# Designing a minibinder for YcfA

YcfA is a bacterial protein, and the sequence used here may be just one domain of it. Its binding site spans several strands, their neighboring loops and a helix, mixing polar and hydrophobic side chains.

The target sequence: MKSISGKQLCKIVEQKGWVLKRITGSHHIYENPELEQILSIPVHRNQDLKVGTLRALMKIARLSEEDLL

The starting design, a 94-residue helical minibinder: SKEKAKLIIAILKEVKVEMKEYLEKNPNIDKEDFNEAIDDKVAERLGENGLGIQDIASNYGKKAMNAFLNFLDSLEDYYDRKAAEVKREKKKKQ

In silico complex, binder last:
Amino acid sequence: MKSISGKQLCKIVEQKGWVLKRITGSHHIYENPELEQILSIPVHRNQDLKVGTLRALMKIARLSEEDLL
Amino acid sequence: SKEKAKLIIAILKEVKVEMKEYLEKNPNIDKEDFNEAIDDKVAERLGENGLGIQDIASNYGKKAMNAFLNFLDSLEDYYDRKAAEVKREKKKKQ
């Protein structure tokens, strides 16, 4: 699968109801009150996420590959 | 699992020491580059143990995630403190 940047993933999860709570280091920390879960998304300028990291974050965020288009 | 969370916490403690030493040897590194080095080192040390950053994100209870957040906060505070010290030392040499 084609990866995307952490910045792009942040925009996508915000559209899915995740709320940015804080930023620490390069990590943007999201919470979703309906799912009782936390996402930590690494953001390094426009650099693409490693595919393994993206897959893990998508599983927590309940995203499919179609959500990334 | 509880065992994976304990291992992750131990790895983060070791990486924290390593990154503090790295900053001491590279006192003029900018914050973005330091943050990237942190993420790279974490990924490296997790990988040596058959883990990835996804094991933190996959929620082995909140202990591993909380430890990761505290780890990031601690290194950010350390960077800010050392950057201020470097600035003060440059001023004394004027």
């Amino acid at each position: 699968m084609k990866s995307i940047s952490g910045k792009q993933l942040c925009k996508i999860v915000e559209q899915k109801g995740w709320v940015l709570k804080r930023i620490t280091g390069s990590h943007h920390i999201y919470e979703n009150p309906e799912l009782e879960q936390i996402l930590s998304i690494p953001v390094h300028r426009n650099q693409d996420l490693k595919v393994g990291t993206l897959r893990a974050l998508m599983k927590i965020a309940r995203l499919s590959e179609e959500d990334l288009l | 699992s509880k065992e994976k969370a304990k291992l992750i916490i131990a790895i983060l403690k070791e990486v924290k020491v390593e990154m503090k030493e790295y900053l001491e040897k590279n006192p003029n590194i900018d914050k973005e580059d330091f943050n990237e080095a942190i993420d790279d080192k974490v990924a490296e040390r997790l990988g040596e143990n058959g883990l990835g950053i996804q094991d933190i994100a996959s929620n082995y209870g909140k202990k591993a995630m909380n430890a990761f957040l505290n780890f990031l906060d601690s290194l950010e505070d350390y960077y800010d403190r050392k950057a201020a010290e470097v600035k003060r030392e440059k001023k004394k040499k004027q």

Each variant modifies the best design so far, called the parent sequence. The structures and binding effects may be plausible, but all are computed rather than measured.

## Glu36→Lys

What does reversing a charge in binder helix 2 do? Glu36→Lys is predicted to improve binding. Both side chains rest against target His44, so the contacts don't explain the gain. The variant becomes the parent sequence.

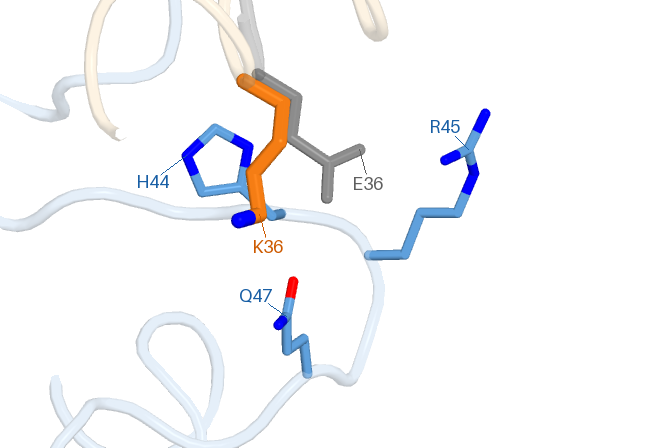
Glu36→Lys beside target His44, Arg45 and Gln47, with the old side chain gray, the new one orange and target residues blue. These views use one predicted model apiece and draw its polar contacts as dashes; some don't hold up in repeat predictions, and the text doesn't count them.

## Asp33→Thr/Lys36→Ile/Glu76→Phe

Can helices 2 and 4 trade three charges for neutral side chains? Asp33→Thr/Lys36→Ile/Glu76→Phe is predicted to bind far worse and is dropped. In the parent sequence, Asp33 grazes target Arg45, Lys36 meets His44, and Glu76 hydrogen-bonds to Thr24 and the Gly25 backbone. Phenylalanine cannot make those bonds, but the variant has no reliable placement, and no single swap can be blamed.

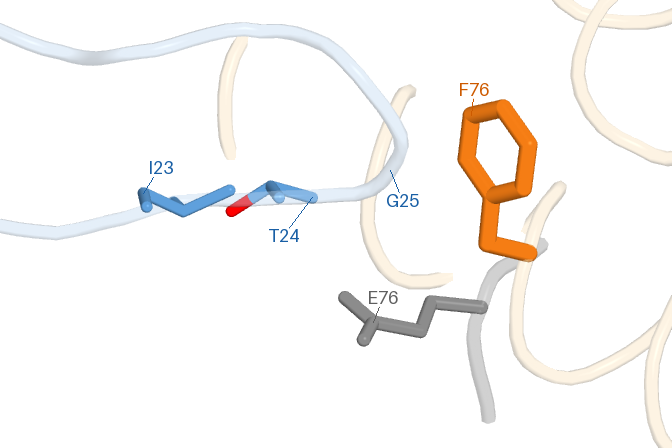
Glu76→Phe near target Ile23, Thr24 and Gly25.

## Ser58→Glu/Tyr60→Lys/Glu89→Leu

What about Ser58→Glu/Tyr60→Lys/Glu89→Leu, spread over helix 3, the following loop and helix 4? The modelled interaction gets stronger, and all three swaps carry forward. None of these positions consistently touches YcfA, before or after. Binder Asp73 gains a backbone hydrogen bond with target Thr24, so the benefit may be indirect.

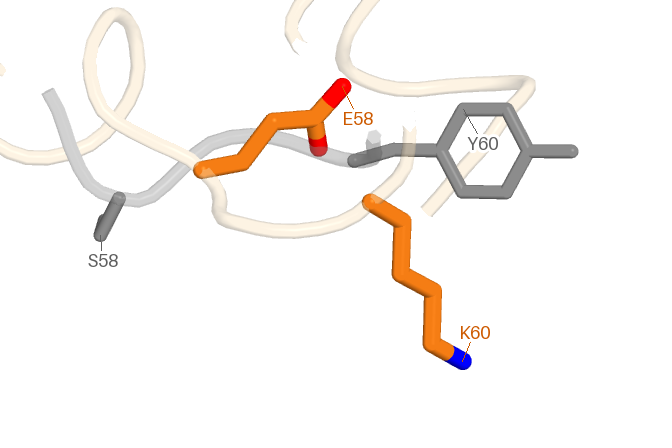
Ser58→Glu and Tyr60→Lys, with no target residue close enough to draw.

## Phe68→Trp

Does a larger ring in helix 4 matter? Phe68→Trp leaves predicted binding about the same. Tryptophan keeps phenylalanine's contact with target His27, and its ring NH allows a hydrogen bond to target Ser40. There seems to be room for it but no net benefit, and Phe68 stays.

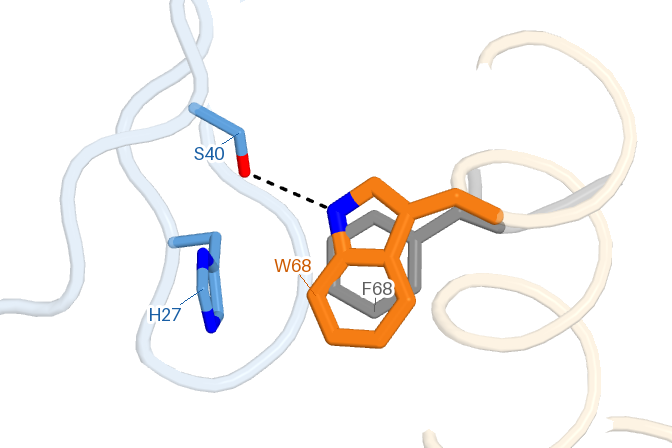
Phe68→Trp with target His27 and Ser40.

## Ala57→Gln

How does helix 3 take a longer, polar side chain? Ala57→Gln is computed to be roughly neutral. Alanine touches target Ile60, while glutamine also reaches target Leu57. The cost of putting an amide beside hydrophobic residues may offset the extra packing. The parent sequence keeps alanine.

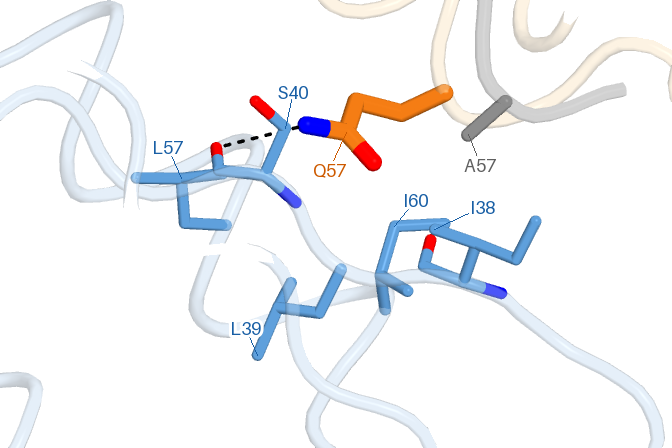
Ala57→Gln among target Ile38, Ser40, Leu57 and Ile60.

## Asp39→Asn/Ala57→Ser/Leu72→Thr

What happens with Asp39→Asn/Ala57→Ser/Leu72→Thr, one swap each in helices 2, 3 and 4? The result is a much poorer predicted binder, and it is discarded. Binder Asp39 had hydrogen-bonded to target Ser26, His27 and His44, while Ala57 met Ile60 and Leu72 lay against Thr24 and His27. The variant cannot be docked with confidence. Losing the charge, the nonpolar packing or both could be responsible.

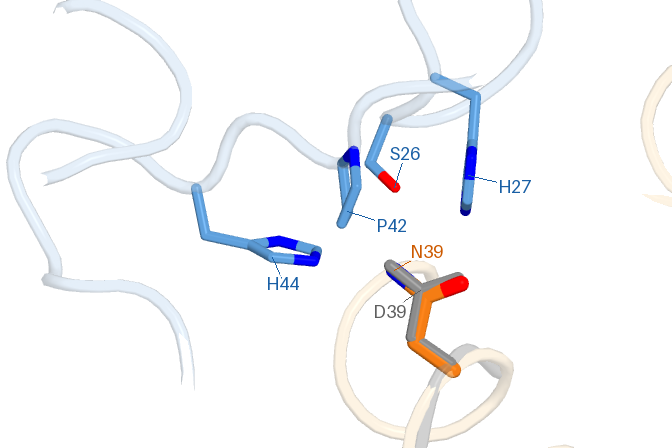
Asp39→Asn laid onto the earlier pose, with target Ser26, His27 and His44.

## Asp73→Leu

Can leucine stand in for aspartate in helix 4? Asp73→Leu is predicted to impair binding severely. Aspartate forms a salt bridge with target Arg22 and hydrogen-bonds to target Thr24, whereas leucine only brushes them. Binder Glu76 loses its hydrogen bond to Thr24 too. This polar patch appears to favor a carboxylate, and Asp73 remains.

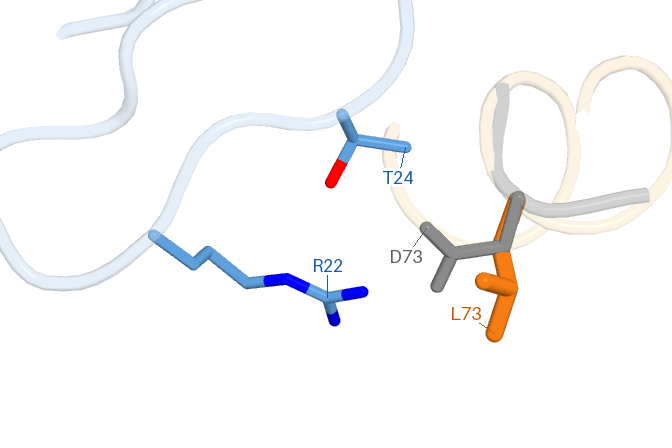
Asp73→Leu facing target Arg22 and Thr24.

## Leu72→Glu

And an acid in place of the leucine next door? Leu72→Glu is computed to be highly unfavorable, so it is left behind. Leucine covers target Thr24 and His27, but with glutamate no dependable binding geometry emerges. Burying a charge in this snug spot is probably costly, since it must shed its surrounding water.

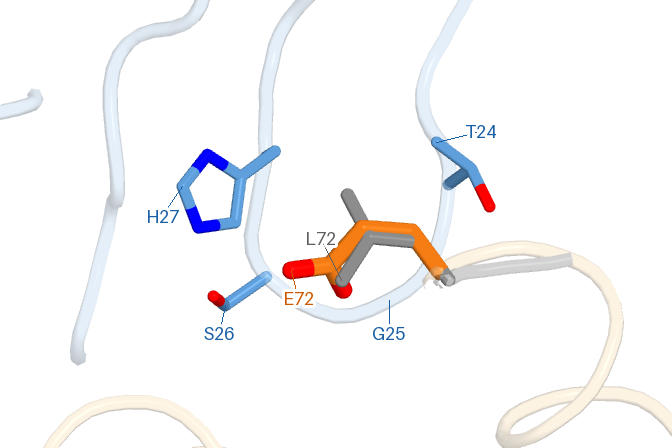
Leu72→Glu laid onto the earlier pose, near target Thr24, Gly25, Ser26 and His27.

## Asn35→Gln

What does one extra methylene in helix 2 do? With Asn35→Gln, the modelled interaction gets weaker, and the parent sequence stands. Glutamine extends asparagine's contact with target Gly25 to Ser26. Elsewhere, binder Ile53 meets target Thr53, and target Lys50 pairs with binder Asp40 but also nears the like-charged Lys36. Binder Asp73 and Glu76 lose hydrogen bonds around target Thr24 and Gly25, which may outweigh the gains.

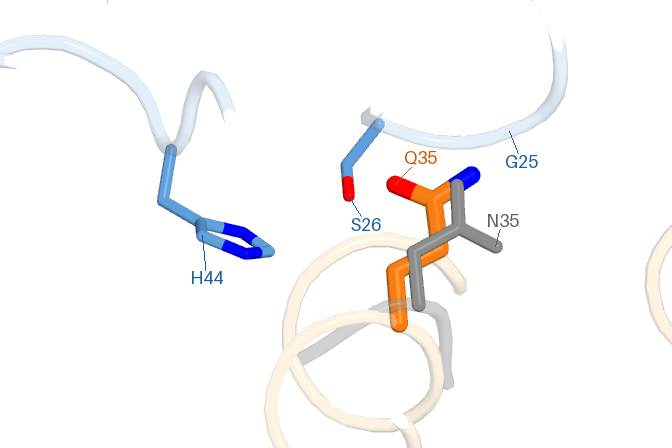
Asn35→Gln beside target Gly25, Ser26 and His44.

## Asn59→Met

How does methionine fare in the loop after helix 3? Asn59→Met is predicted to bind worse and is not kept. Neither residue makes lasting contact with YcfA, so the interface offers no explanation.

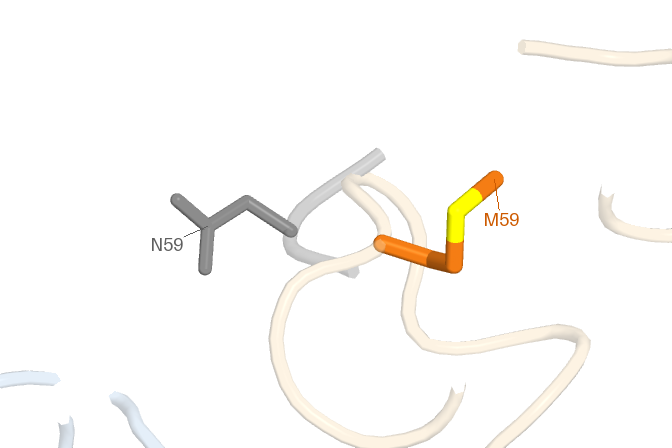
Asn59→Met with the old binder laid onto the new pose and no target residue within drawing range.

## Glu32→Asp/Phe71→Leu/Ala83→Lys

What comes of Glu32→Asp/Phe71→Leu/Ala83→Lys, in helices 2 and 4? The combination is computed to be unfavorable and is set aside. Asp32 retains glutamate's packing against target Arg45, adding a salt bridge to it and a hydrogen bond to target His44. Binder Asp40 and Lys62 also pick up target Lys50 and Ile38. These gains don't explain the result. Positions 71 and 83 stay off the interface, though changing them might disturb the binder's fold.

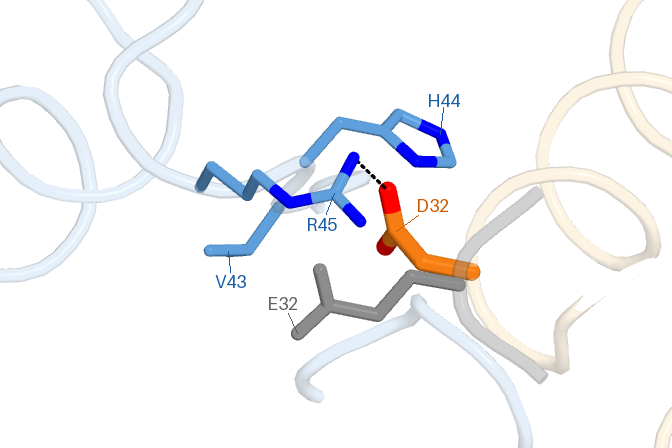
Glu32→Asp with target Val43, His44 and Arg45.

## Gly52→Met

What if the glycine in the loop before helix 3 gains a side chain? Gly52→Met is predicted to bind far better and becomes the parent sequence. Where glycine had no stable contact, methionine lies against Thr53 and Ala56 on the target helix, and binder Gln54 now reaches target Leu57. The flexible, nonpolar side chain probably extends the buried surface.

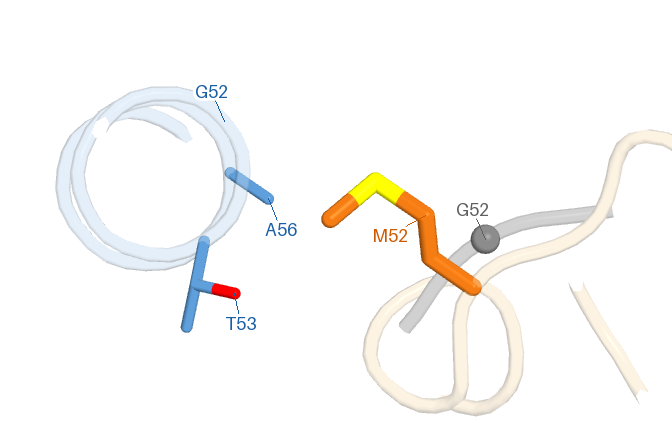
Binder Gly52→Met beside target Gly52, Thr53 and Ala56.

## Ala57→Gln, alongside Met52

Does Ala57→Gln behave the same way in this parent sequence? This time the modelled interaction gets much weaker, so alanine stays. Glutamine gives up target Ile60 for Leu57 and Ser40, hydrogen-bonding to the latter's backbone. Despite some gains elsewhere, binder Met52 loses target Thr53, and Gln54 loses Leu57. A swap tolerated earlier now seems to disrupt the packing that came with methionine.

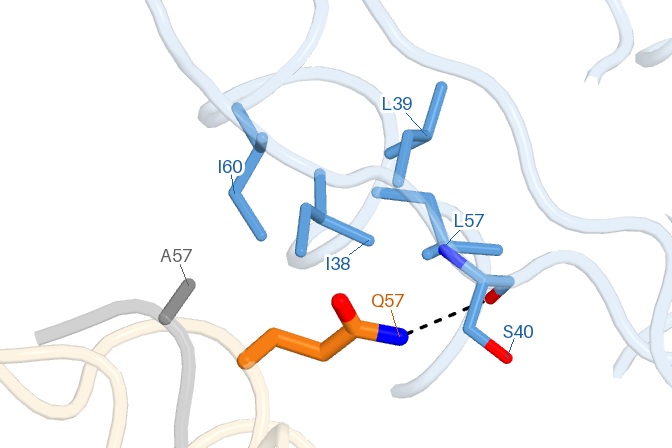
Ala57→Gln near target Ile38, Leu39, Ser40, Leu57 and Ile60.

## Met52→Ser

Would a small, polar residue serve in the loop before helix 3? Met52→Ser gives a far poorer predicted binder. Serine doesn't hold methionine's contacts with target Thr53 and Ala56, and binder Gln54 slips off target Leu57. Together with the glycine comparison, this suggests that reach and nonpolar bulk matter here. Met52 is retained.

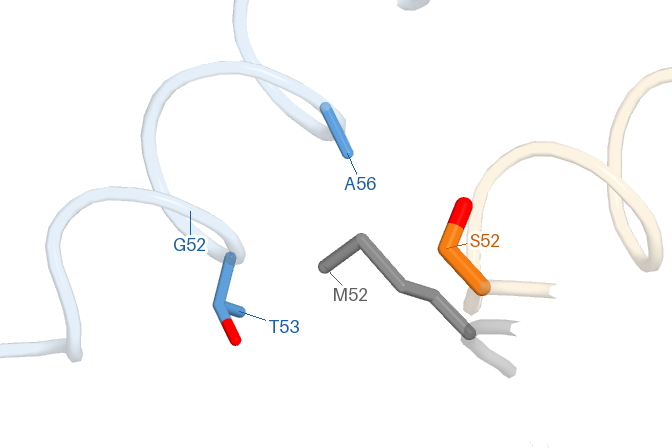
Binder Met52→Ser with target Gly52, Thr53 and Ala56.

## Asn35→Leu/Asp39→Tyr/Leu72→Asn

How do helices 2 and 4 respond to Asn35→Leu/Asp39→Tyr/Leu72→Asn? The swaps are predicted to impair binding greatly and are dropped. The old residues engaged target Thr24, Gly25, His27 and His44. Now the binder sits differently: Leu35 meets target Val51 and Gly52, Tyr39 meets Lys59, and Asn72 skims Gly52 and Ala56. Together, the swaps apparently undo the original fit.

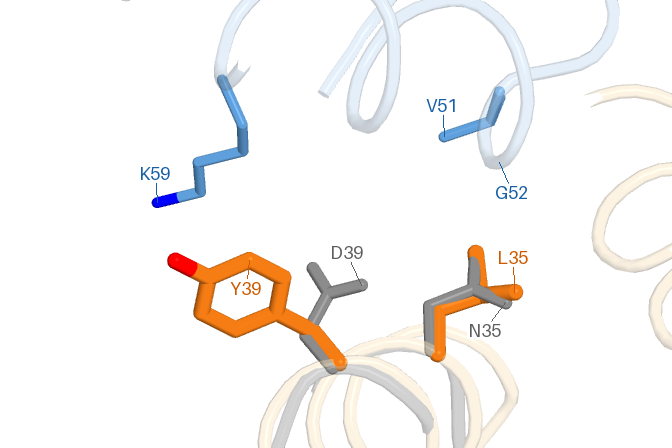
Asp39→Tyr and Asn35→Leu near target Val51, Gly52 and Lys59, with the old binder laid onto the new pose.

## Asn49→Glu

What does another acid in helix 2 do? Asn49→Glu is computed to be strongly unfavorable, leaving the parent sequence unchanged. Neither side chain has a persistent partner on YcfA, so contacts cannot account for the drop.

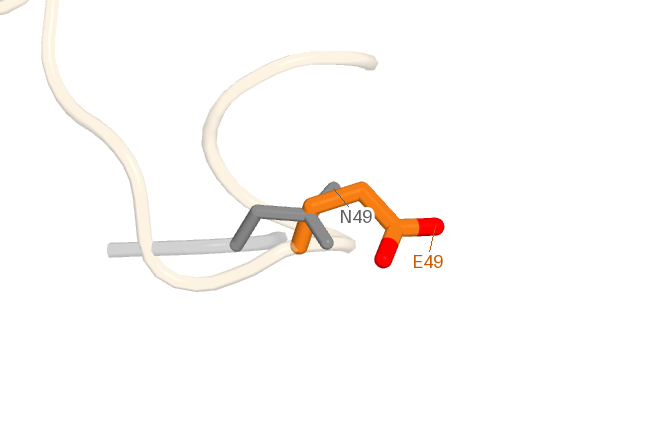
Asn49→Glu, with no target residue near enough to show.

## What YcfA wants from a binder

The best design carries Glu36→Lys/Gly52→Met/Ser58→Glu/Tyr60→Lys/Glu89→Leu. It is predicted to bind far better than the start, with a confidently modelled interface.

Its sequence: SKEKAKLIIAILKEVKVEMKEYLEKNPNIDKEDFNKAIDDKVAERLGENGLMIQDIAENKGKKAMNAFLNFLDSLEDYYDRKAAEVKRLKKKKQ

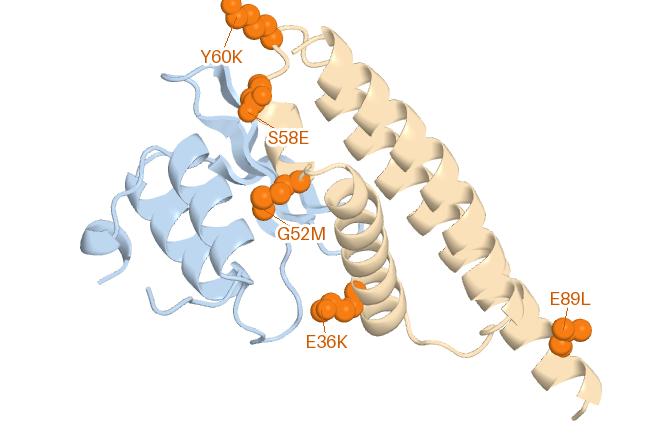
The final complex, with the target pale blue, the binder pale orange and side chains that differ from the start as orange spheres.

The predictions most clearly favor three binder features: an acid at 73 for target Arg22 and Thr24, a hydrophobic residue at 72 over target Thr24 and His27, and a long nonpolar side chain at 52 against the target helix. With Met52 present, they also favor keeping position 57 small, beside target Ile60.

Near target His44, lysine is preferred to glutamate at binder position 36, and asparagine to glutamine at 35. Binder Asp39 links target His27 and His44, and Glu76 bonds to the target's Gly25 backbone. Both look worth keeping, although neither was changed alone. Either phenylalanine or tryptophan suits position 68, while binder Met65 and Leu69, never swapped, cover target Ile38 and Ile29.

The predictions argue against putting an acid at 72, making 73 hydrophobic or shrinking 52. They also disfavor Glu49 and Met59, even though these lie off the interface. Added contacts alone do not ensure better predicted binding, especially when existing ones are lost in exchange.